Binding an acyl carrier protein with a nanobody

The site on this acyl carrier protein from Eubacteriales posed a mixed chemical problem. Hydrophobic side chains lay beside charged groups and exposed loop backbone, and a binder covering such a surface must compensate any polar groups that it deprives of water.

Target sequence: MILAKIKKIVDQQFIYEGELNERTKVIDDLGADSLDIPVMVNAIEDEFAIAISNEELFKIRTIGDLMNIIQDKIPEGMNYGKC

Starting nanobody sequence: EVQLVESGGGLVQPGGSLRLSCAASGFTLSDYSMSWVRQAPGKGLEWIGRIKRGGRTDYNPSLKSLVTISRDNSKNTLYLQMNSLRAEDTATYYCARSEPLTEDWYEEGVPAPVYWGQGTTVTVSS

Predicted starting complex, target first:
């Protein structure tokens, strides 16, 4: 659910090989540069209607880290797609 | 002082074409990876593409058939050519200079700045 929405965003921004999963490293596997991370995070903020601080940005090493931040911030009972 | 100034935005009819410019000063444009990014009203940022130091380009797959990124090194200027424009292409368009990242970035004190222009607005309306 959350991963599928993340995958749509990642596929529009990164050229990468292999499966996207919670262990995927943003720098080493996706090849993110200094622009890619804020652009991806801003797209995530818009998709989930959340705010991610600069401090939290530095904690996003893997897609799993991103998923955890999103889960902690989305309101229970909000319908983000089918979740 | 690093500056990026976009221009060439405006009102265009659906199906039309437009070329945006990004004038760079304070650095040699061809020494860096340069990107175009857009933001539609009320939406998040959407990456359009980049031109790398060697001149190779990468594009957002959903936009690849509509856009071309180029540069003129003698004018220190980056360009975005857009064709077959649609209402959904209405957005503010930004150019940006970026830096490569390593695992050191996650450690506090290894800055990797992004330099942004102020943006130029494109409105696609019949």

All structures and outcomes described here were computed predictions, untested by experiment. Residues were numbered sequentially along each chain, without an antibody numbering scheme. Each variant was made from the best design so far and compared with it.

1. The replacement p.Thr102Phe altered a residue in CDR3, the binder's third hypervariable loop, that only grazed target Ile27. Predicted affinity was higher than that of the starting design, and Phe102 was carried forward. The ring also only grazed Ile27, so the contacts did not explain the gain.

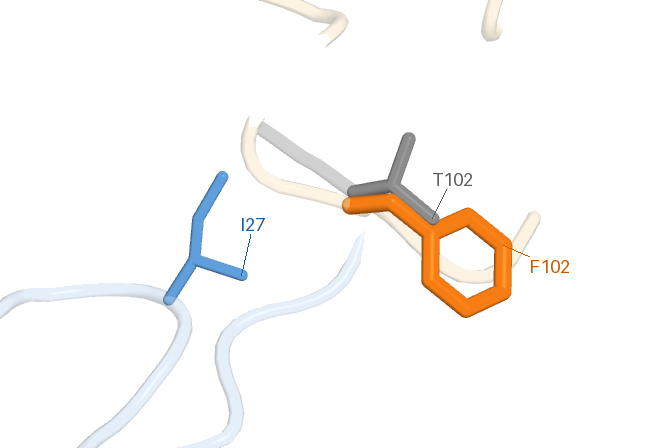
The p.Thr102Phe site, with the old side chain in gray, the new one in orange and target Ile27 in blue. These views use one predicted model apiece and draw its polar contacts as dashes; the text follows the consensus of the predictions, so the two can differ.

2. In p.Ala112Arg, a long, charged side chain replaced a CDR3 alanine in faint contact with target Ser34. Recognition of the target was predicted to continue essentially unaltered, and Ala112 was retained. Arginine touched Ser34 just as faintly, apparently adding nothing useful, while binder Pro113 lost its backbone hydrogen bond to that serine.

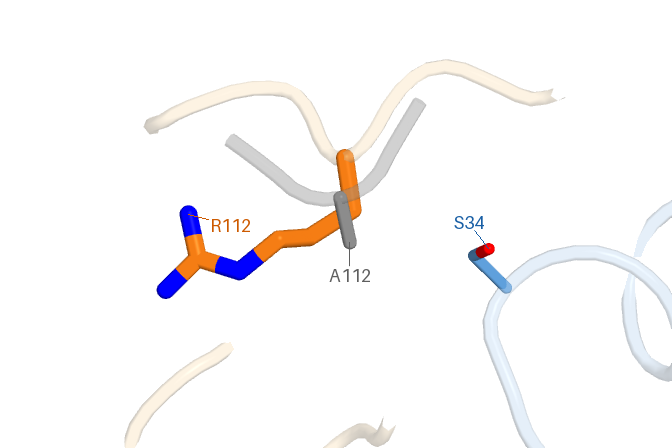
The p.Ala112Arg site beside target Ser34.

3. Variant p.Leu101Asn changed a CDR3 leucine that rested against target Ile27, Asp33, Ser34 and Ile37. The modelled binder fell far short of the best design so far and was set aside. No reliable binding arrangement emerged. An amide of similar size was probably a poor substitute for hydrocarbon beside two isoleucines.

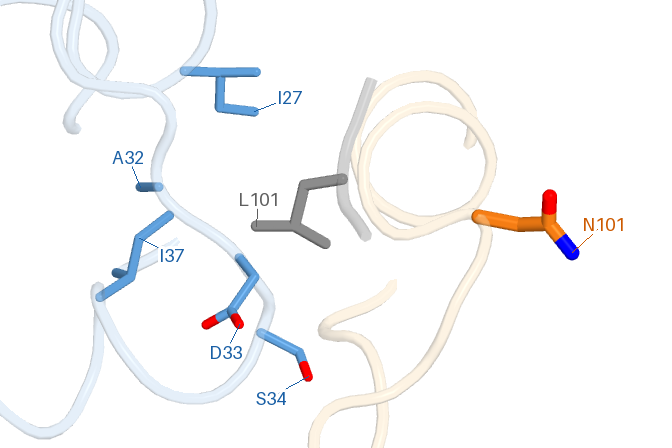
Variant p.Leu101Asn overlaid on the earlier design's pose, with target Ile27, Asp33, Ser34 and Ile37.

4. This variant combined p.Ser98Asn, p.Leu101Tyr and p.Tyr106His in CDR3. Ser98 had hydrogen-bonded to target Asp33 and touched Leu35, and Leu101 had covered the patch just described. Tyr106 had contacted target Ile27, Phe58, Ile60 and Arg61, hydrogen-bonding to the Ile60 backbone. The variant was predicted to bind far less avidly and was rejected. It could not be placed with confidence. Crowding at 98 or 101 and reduced packing at 106 were plausible causes that could not be separated.

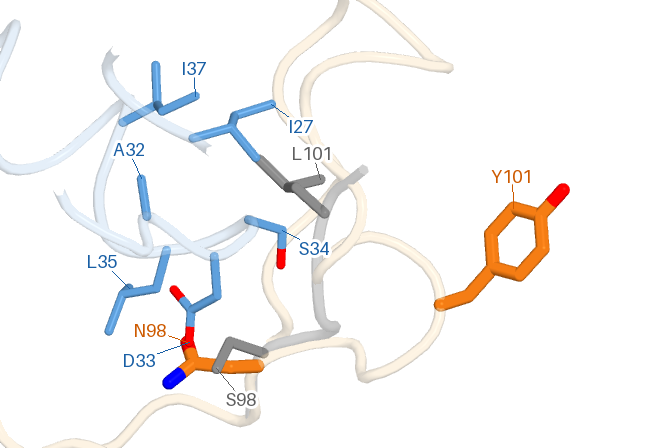
Replacements p.Leu101Tyr and p.Ser98Asn overlaid on the earlier design's pose, with target Ile27, Asp33, Ser34, Leu35 and Ile37.

5. Replacements p.Ser33Glu, p.Arg50Lys and p.Ser98Met surrounded target Asp33. Binder Ser33 in CDR1 had brushed it, Ser98 had hydrogen-bonded to it, and Arg50 in CDR2 had formed salt bridges with both it and target Asp36. Computed affinity was far lower, and none of the three was kept. The complex was too uncertain for contacts to be assigned. Together, the changes may have brought negative charge toward the aspartates while disrupting their polar partners.

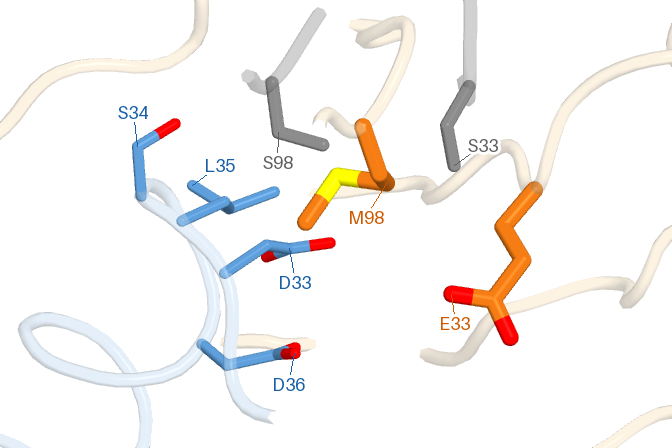
Replacements p.Ser98Met and p.Ser33Glu with target Asp33, Ser34, Leu35 and Asp36.

6. Variant p.Val114Ser altered a CDR3 valine that lay against target Ser34 and Leu35. Recognition was expected to deteriorate, so Val114 stayed. Serine scarcely reached Ser34 and no longer met Leu35, although binder Ser98 gained contact with target Asp33. The loss of nonpolar packing was the likely cost.

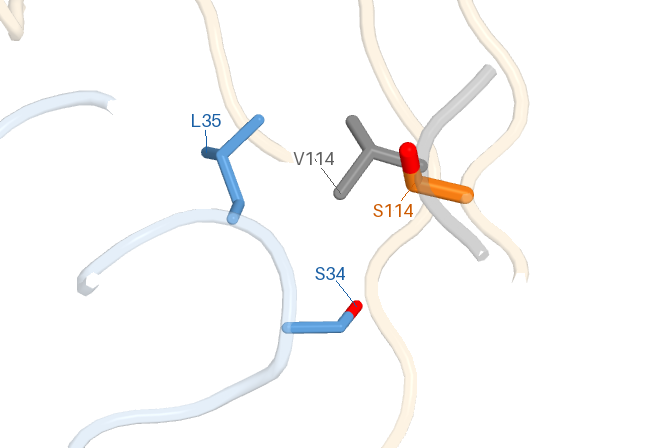
The p.Val114Ser site with target Ser34 and Leu35.

7. In p.Phe102His, a more polar ring replaced the one grazing target Ile27. With histidine in place, the binder was predicted to underperform the best design so far, which kept Phe102. Contact with Ile27 remained marginal. Binder Trp105 gained packing against Ile27, but binder Glu103 lost its salt bridge to target Arg61, suggesting an indirect effect through the loop.

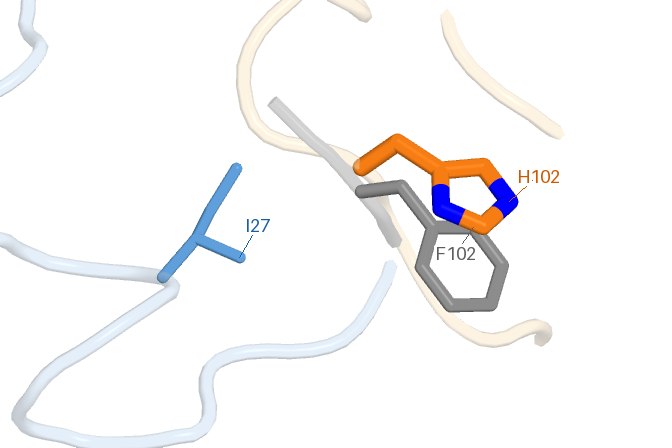
The p.Phe102His site beside target Ile27.

8. Variant p.Glu99Asn changed a CDR3 residue whose backbone hydrogen-bonded to target Ser34. The binder was expected to bind much less avidly, and Glu99 was retained. Asn99 preserved those bonds, but the salt bridge from binder Glu103 to target Arg61 disappeared, as did the bond from binder Pro113 to Ser34. Glutamate may therefore have supported the loop's shape, although local contacts did not explain so large an effect.

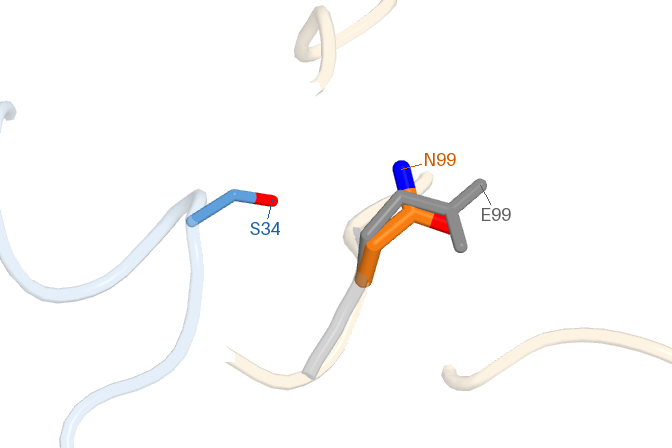
The p.Glu99Asn site with target Ser34.

9. The replacement p.Ala112Leu enlarged the alanine lightly touching target Ser34. Predicted affinity was higher, and this variant became the best design so far. Leu112 packed against target Ser34, Ile37 and Pro38, and binder Pro113 also settled against Ser34. A branched hydrocarbon probably suited this largely nonpolar patch, which neither alanine nor arginine had engaged.

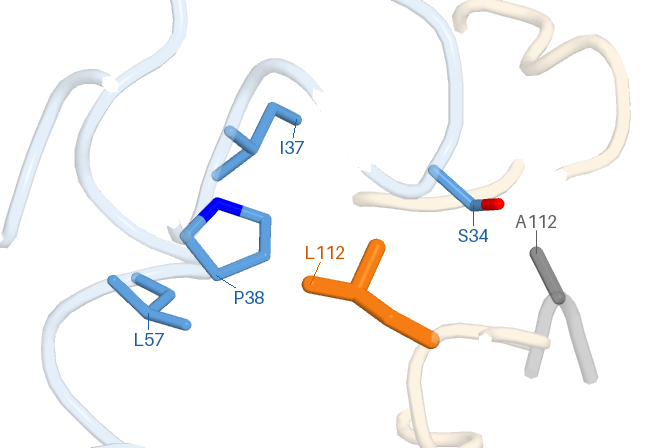
The p.Ala112Leu site with target Ser34, Ile37, Pro38 and Leu57.

10. This variant combined p.Phe102Thr, p.Glu108Ser and p.Pro113Val in CDR3. Phe102 had grazed target Ile27, Glu108 had lacked a persistent partner, and Pro113 had met target Ser34 through packing and a backbone hydrogen bond. Recognition was predicted to improve, and all three replacements were carried forward. Thr102 still grazed Ile27, Ser108 brushed target Phe58, and Val113 kept the hydrogen bond without the packing. Binder Val37 lost contact with target Val39. These contacts offered no clear explanation, and no single replacement could be credited.

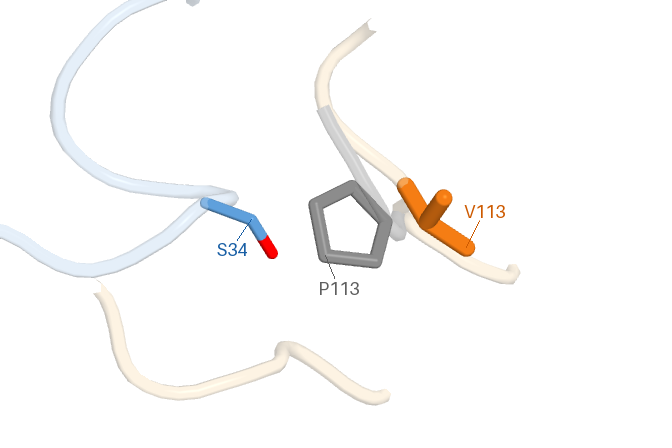
The p.Pro113Val site beside target Ser34.

11. Variant p.Ser108Thr added a methyl group to the serine brushing target Phe58. The modelled binder appeared to match the best design so far, and Ser108 stayed. Threonine made no lasting target contact, and binder Trp105 lost its packing against target Ile37. Position 108 seemed too peripheral for this small difference to matter.

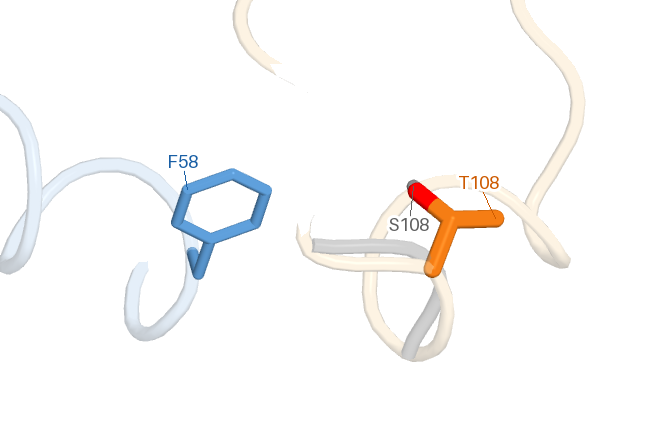
The p.Ser108Thr site with target Phe58.

12. In p.Tyr106Gln, a flexible amide replaced the ring lying against target Ile27, Phe58, Ile60 and Arg61. The variant was predicted to bind far less avidly, so Tyr106 was kept. Glutamine still touched Phe58 and Arg61, preserved the hydrogen bond to the Ile60 backbone and added one to Arg61. However, it packed against neither isoleucine, and binder Trp105 exchanged target Ile37 for Ile27. Hydrogen bonding apparently could not make up for the ring's broad nonpolar surface.

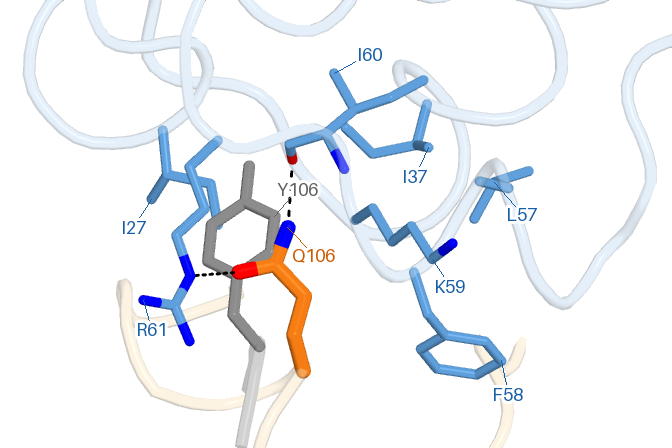
The p.Tyr106Gln site with target residues including Ile27, Phe58, Ile60 and Arg61.

13. Variant p.Val110Tyr enlarged a CDR3 residue that scarcely reached target Phe58. Computed affinity was similar, and Val110 was retained. Tyrosine made equally slight contact with Phe58, suggesting that its extra bulk lay outside the interface.

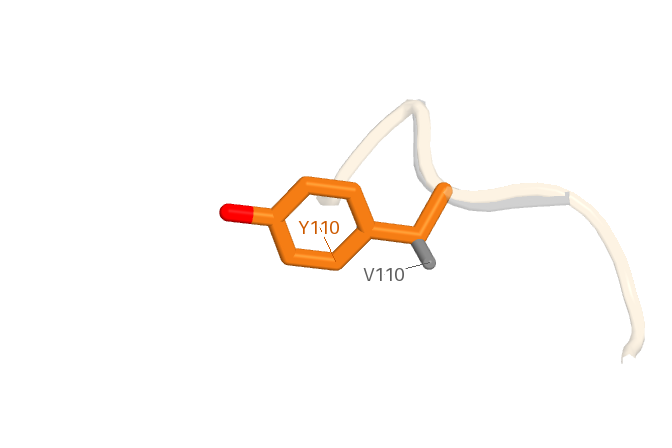
The p.Val110Tyr site, with no target residue near enough to be drawn.

14. The replacement p.Val114Thr exchanged a methyl for a hydroxyl in the side chain resting on target Ser34 and Leu35. Recognition was predicted to deteriorate, and Val114 again stayed. Threonine kept the Leu35 contact and hydrogen-bonded to the backbone and side chain of Ser34, while binder Ser98 gained packing against target Asp33. The new bonds probably failed to repay the cost of removing a hydroxyl from water.

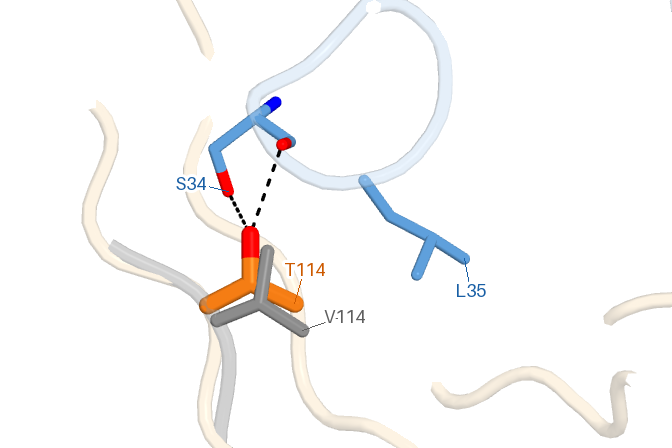
The p.Val114Thr site with target Ser34 and Leu35.

15. Replacements p.Glu107Asp, p.Leu112Thr and p.Val114Asn were made together in CDR3. Glu107 had formed a salt bridge with target Arg61, Leu112 had covered target Ser34, Ile37 and Pro38, and Val114 had met target Ser34 and Leu35. The binder was predicted to underperform the best design so far by a wide margin and was discarded. Asp107 kept the bridge, and Asn114 added hydrogen bonds to both its partners. However, Thr112 reached only Ser34, and binder Val37 lost contact with Leu35. Trading hydrocarbon for polar groups was a plausible collective cause.

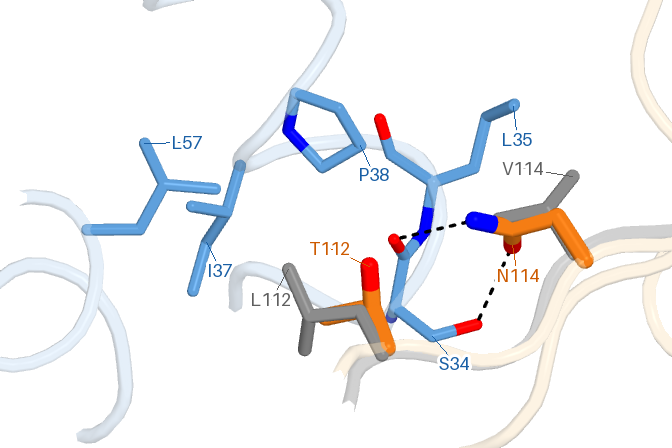
Replacements p.Val114Asn and p.Leu112Thr with target Ser34, Leu35, Ile37, Pro38 and Leu57.

16. This variant joined p.Glu107Tyr, p.Val110Ser and p.Val113Pro. The old residues had, respectively, paired with target Arg61, brushed target Phe58 and made a backbone hydrogen bond to target Ser34. The variant was expected to bind less avidly and was not kept. Tyr107 replaced the salt bridge with packing and a hydrogen bond, Ser110 still brushed Phe58, and Pro113 added packing to the Ser34 bond. Binder Glu103 lost its hydrogen bond to the backbone of target Asp28. The missing charge pair may have contributed, but its effect was not isolated.

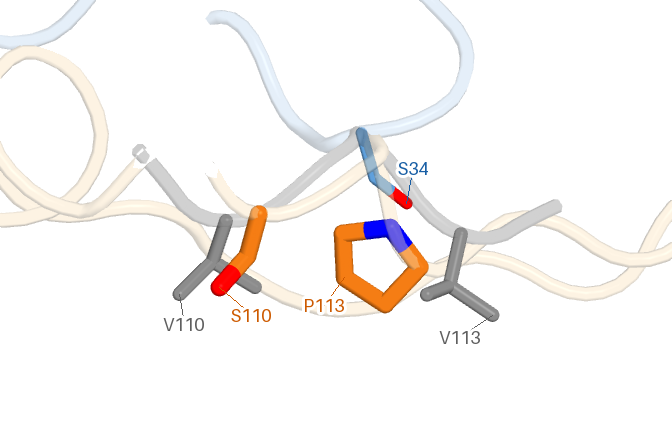
Replacements p.Val113Pro and p.Val110Ser with target Ser34.

17. Replacements p.Lys52Glu, p.Arg56Ser and p.Val110Gly altered two CDR2 residues without persistent target contacts and the valine brushing target Phe58. Predicted affinity was lower, and none was retained. The contacts were essentially unchanged and did not explain the result. Making the binder more negative may have disfavored an acidic target, or glycine may have loosened CDR3.

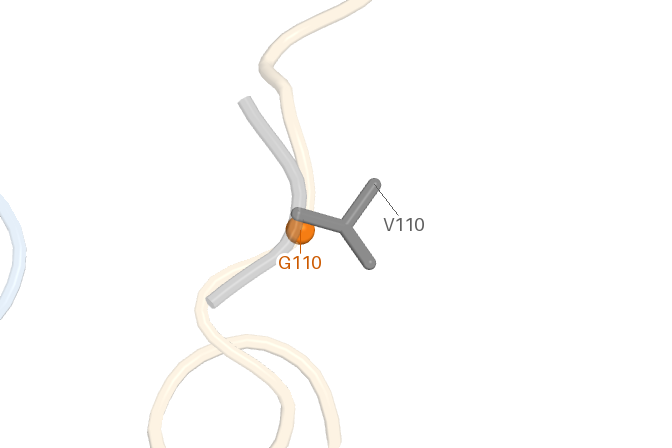
The p.Val110Gly site, with no target residue close enough to be shown.

18. Variant p.Glu99Pro changed the residue whose backbone hydrogen-bonded to target Ser34. Recognition was predicted to deteriorate sharply, and Glu99 stayed. No dependable model of the complex emerged. Proline lacks a backbone amide hydrogen and restricts the chain, so it may have broken the pairing with Ser34 as well as disturbing the loop, as asparagine perhaps had.

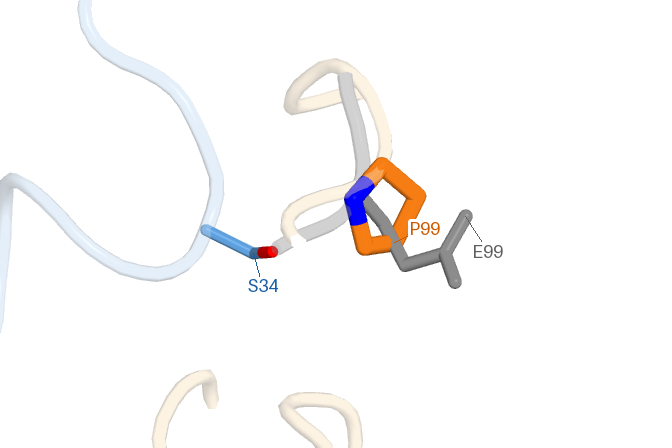
The p.Glu99Pro site with target Ser34.

The best design overall was variant 10, which ranked far above the start and had a confidently predicted interface. Because position 102 had returned to threonine, it differed from the start only by p.Glu108Ser, p.Ala112Leu and p.Pro113Val.

Final nanobody sequence: EVQLVESGGGLVQPGGSLRLSCAASGFTLSDYSMSWVRQAPGKGLEWIGRIKRGGRTDYNPSLKSLVTISRDNSKNTLYLQMNSLRAEDTATYYCARSEPLTEDWYESGVPLVVYWGQGTTVTVSS

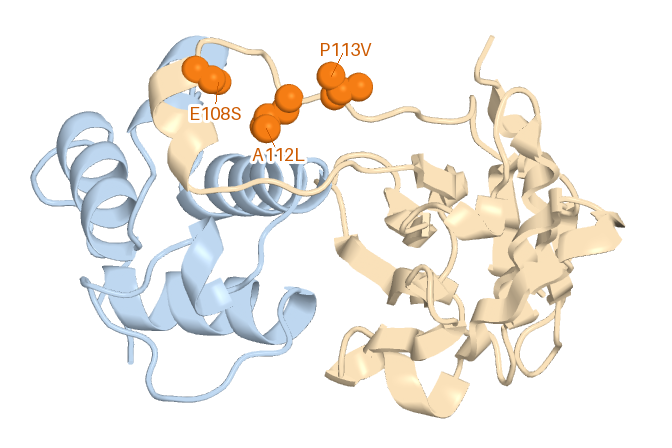
The whole final complex, with the target in pale blue, the binder in pale orange and side chains differing from the start as orange spheres.

For this target, the predictions favored nonpolar packing from CDR3: Leu101 beside target Ile27, the Tyr106 ring across target Ile27, Phe58 and Ile60, Leu112 against target Ile37 and Pro38, and Val114 against target Leu35. Binder Trp105 and framework residues Val37 and Trp116 extended this hydrophobic surface, although they were never varied.

The favored designs also supplied polar partners. Binder Arg50 paired with target Asp33 and Asp36, Ser98 bonded to Asp33, and binder Glu103 and Glu107 paired with target Arg61, though none of these was tested alone. The binder backbone at 99 and 113 held target Ser34, with glutamate preferred at 99.

The predictions argued against asparagine or proline at 99, amides at 101 or 106, and polar side chains at 114, even when these added hydrogen bonds. Peripheral positions 108 and 110 accepted threonine and tyrosine, respectively, without benefit.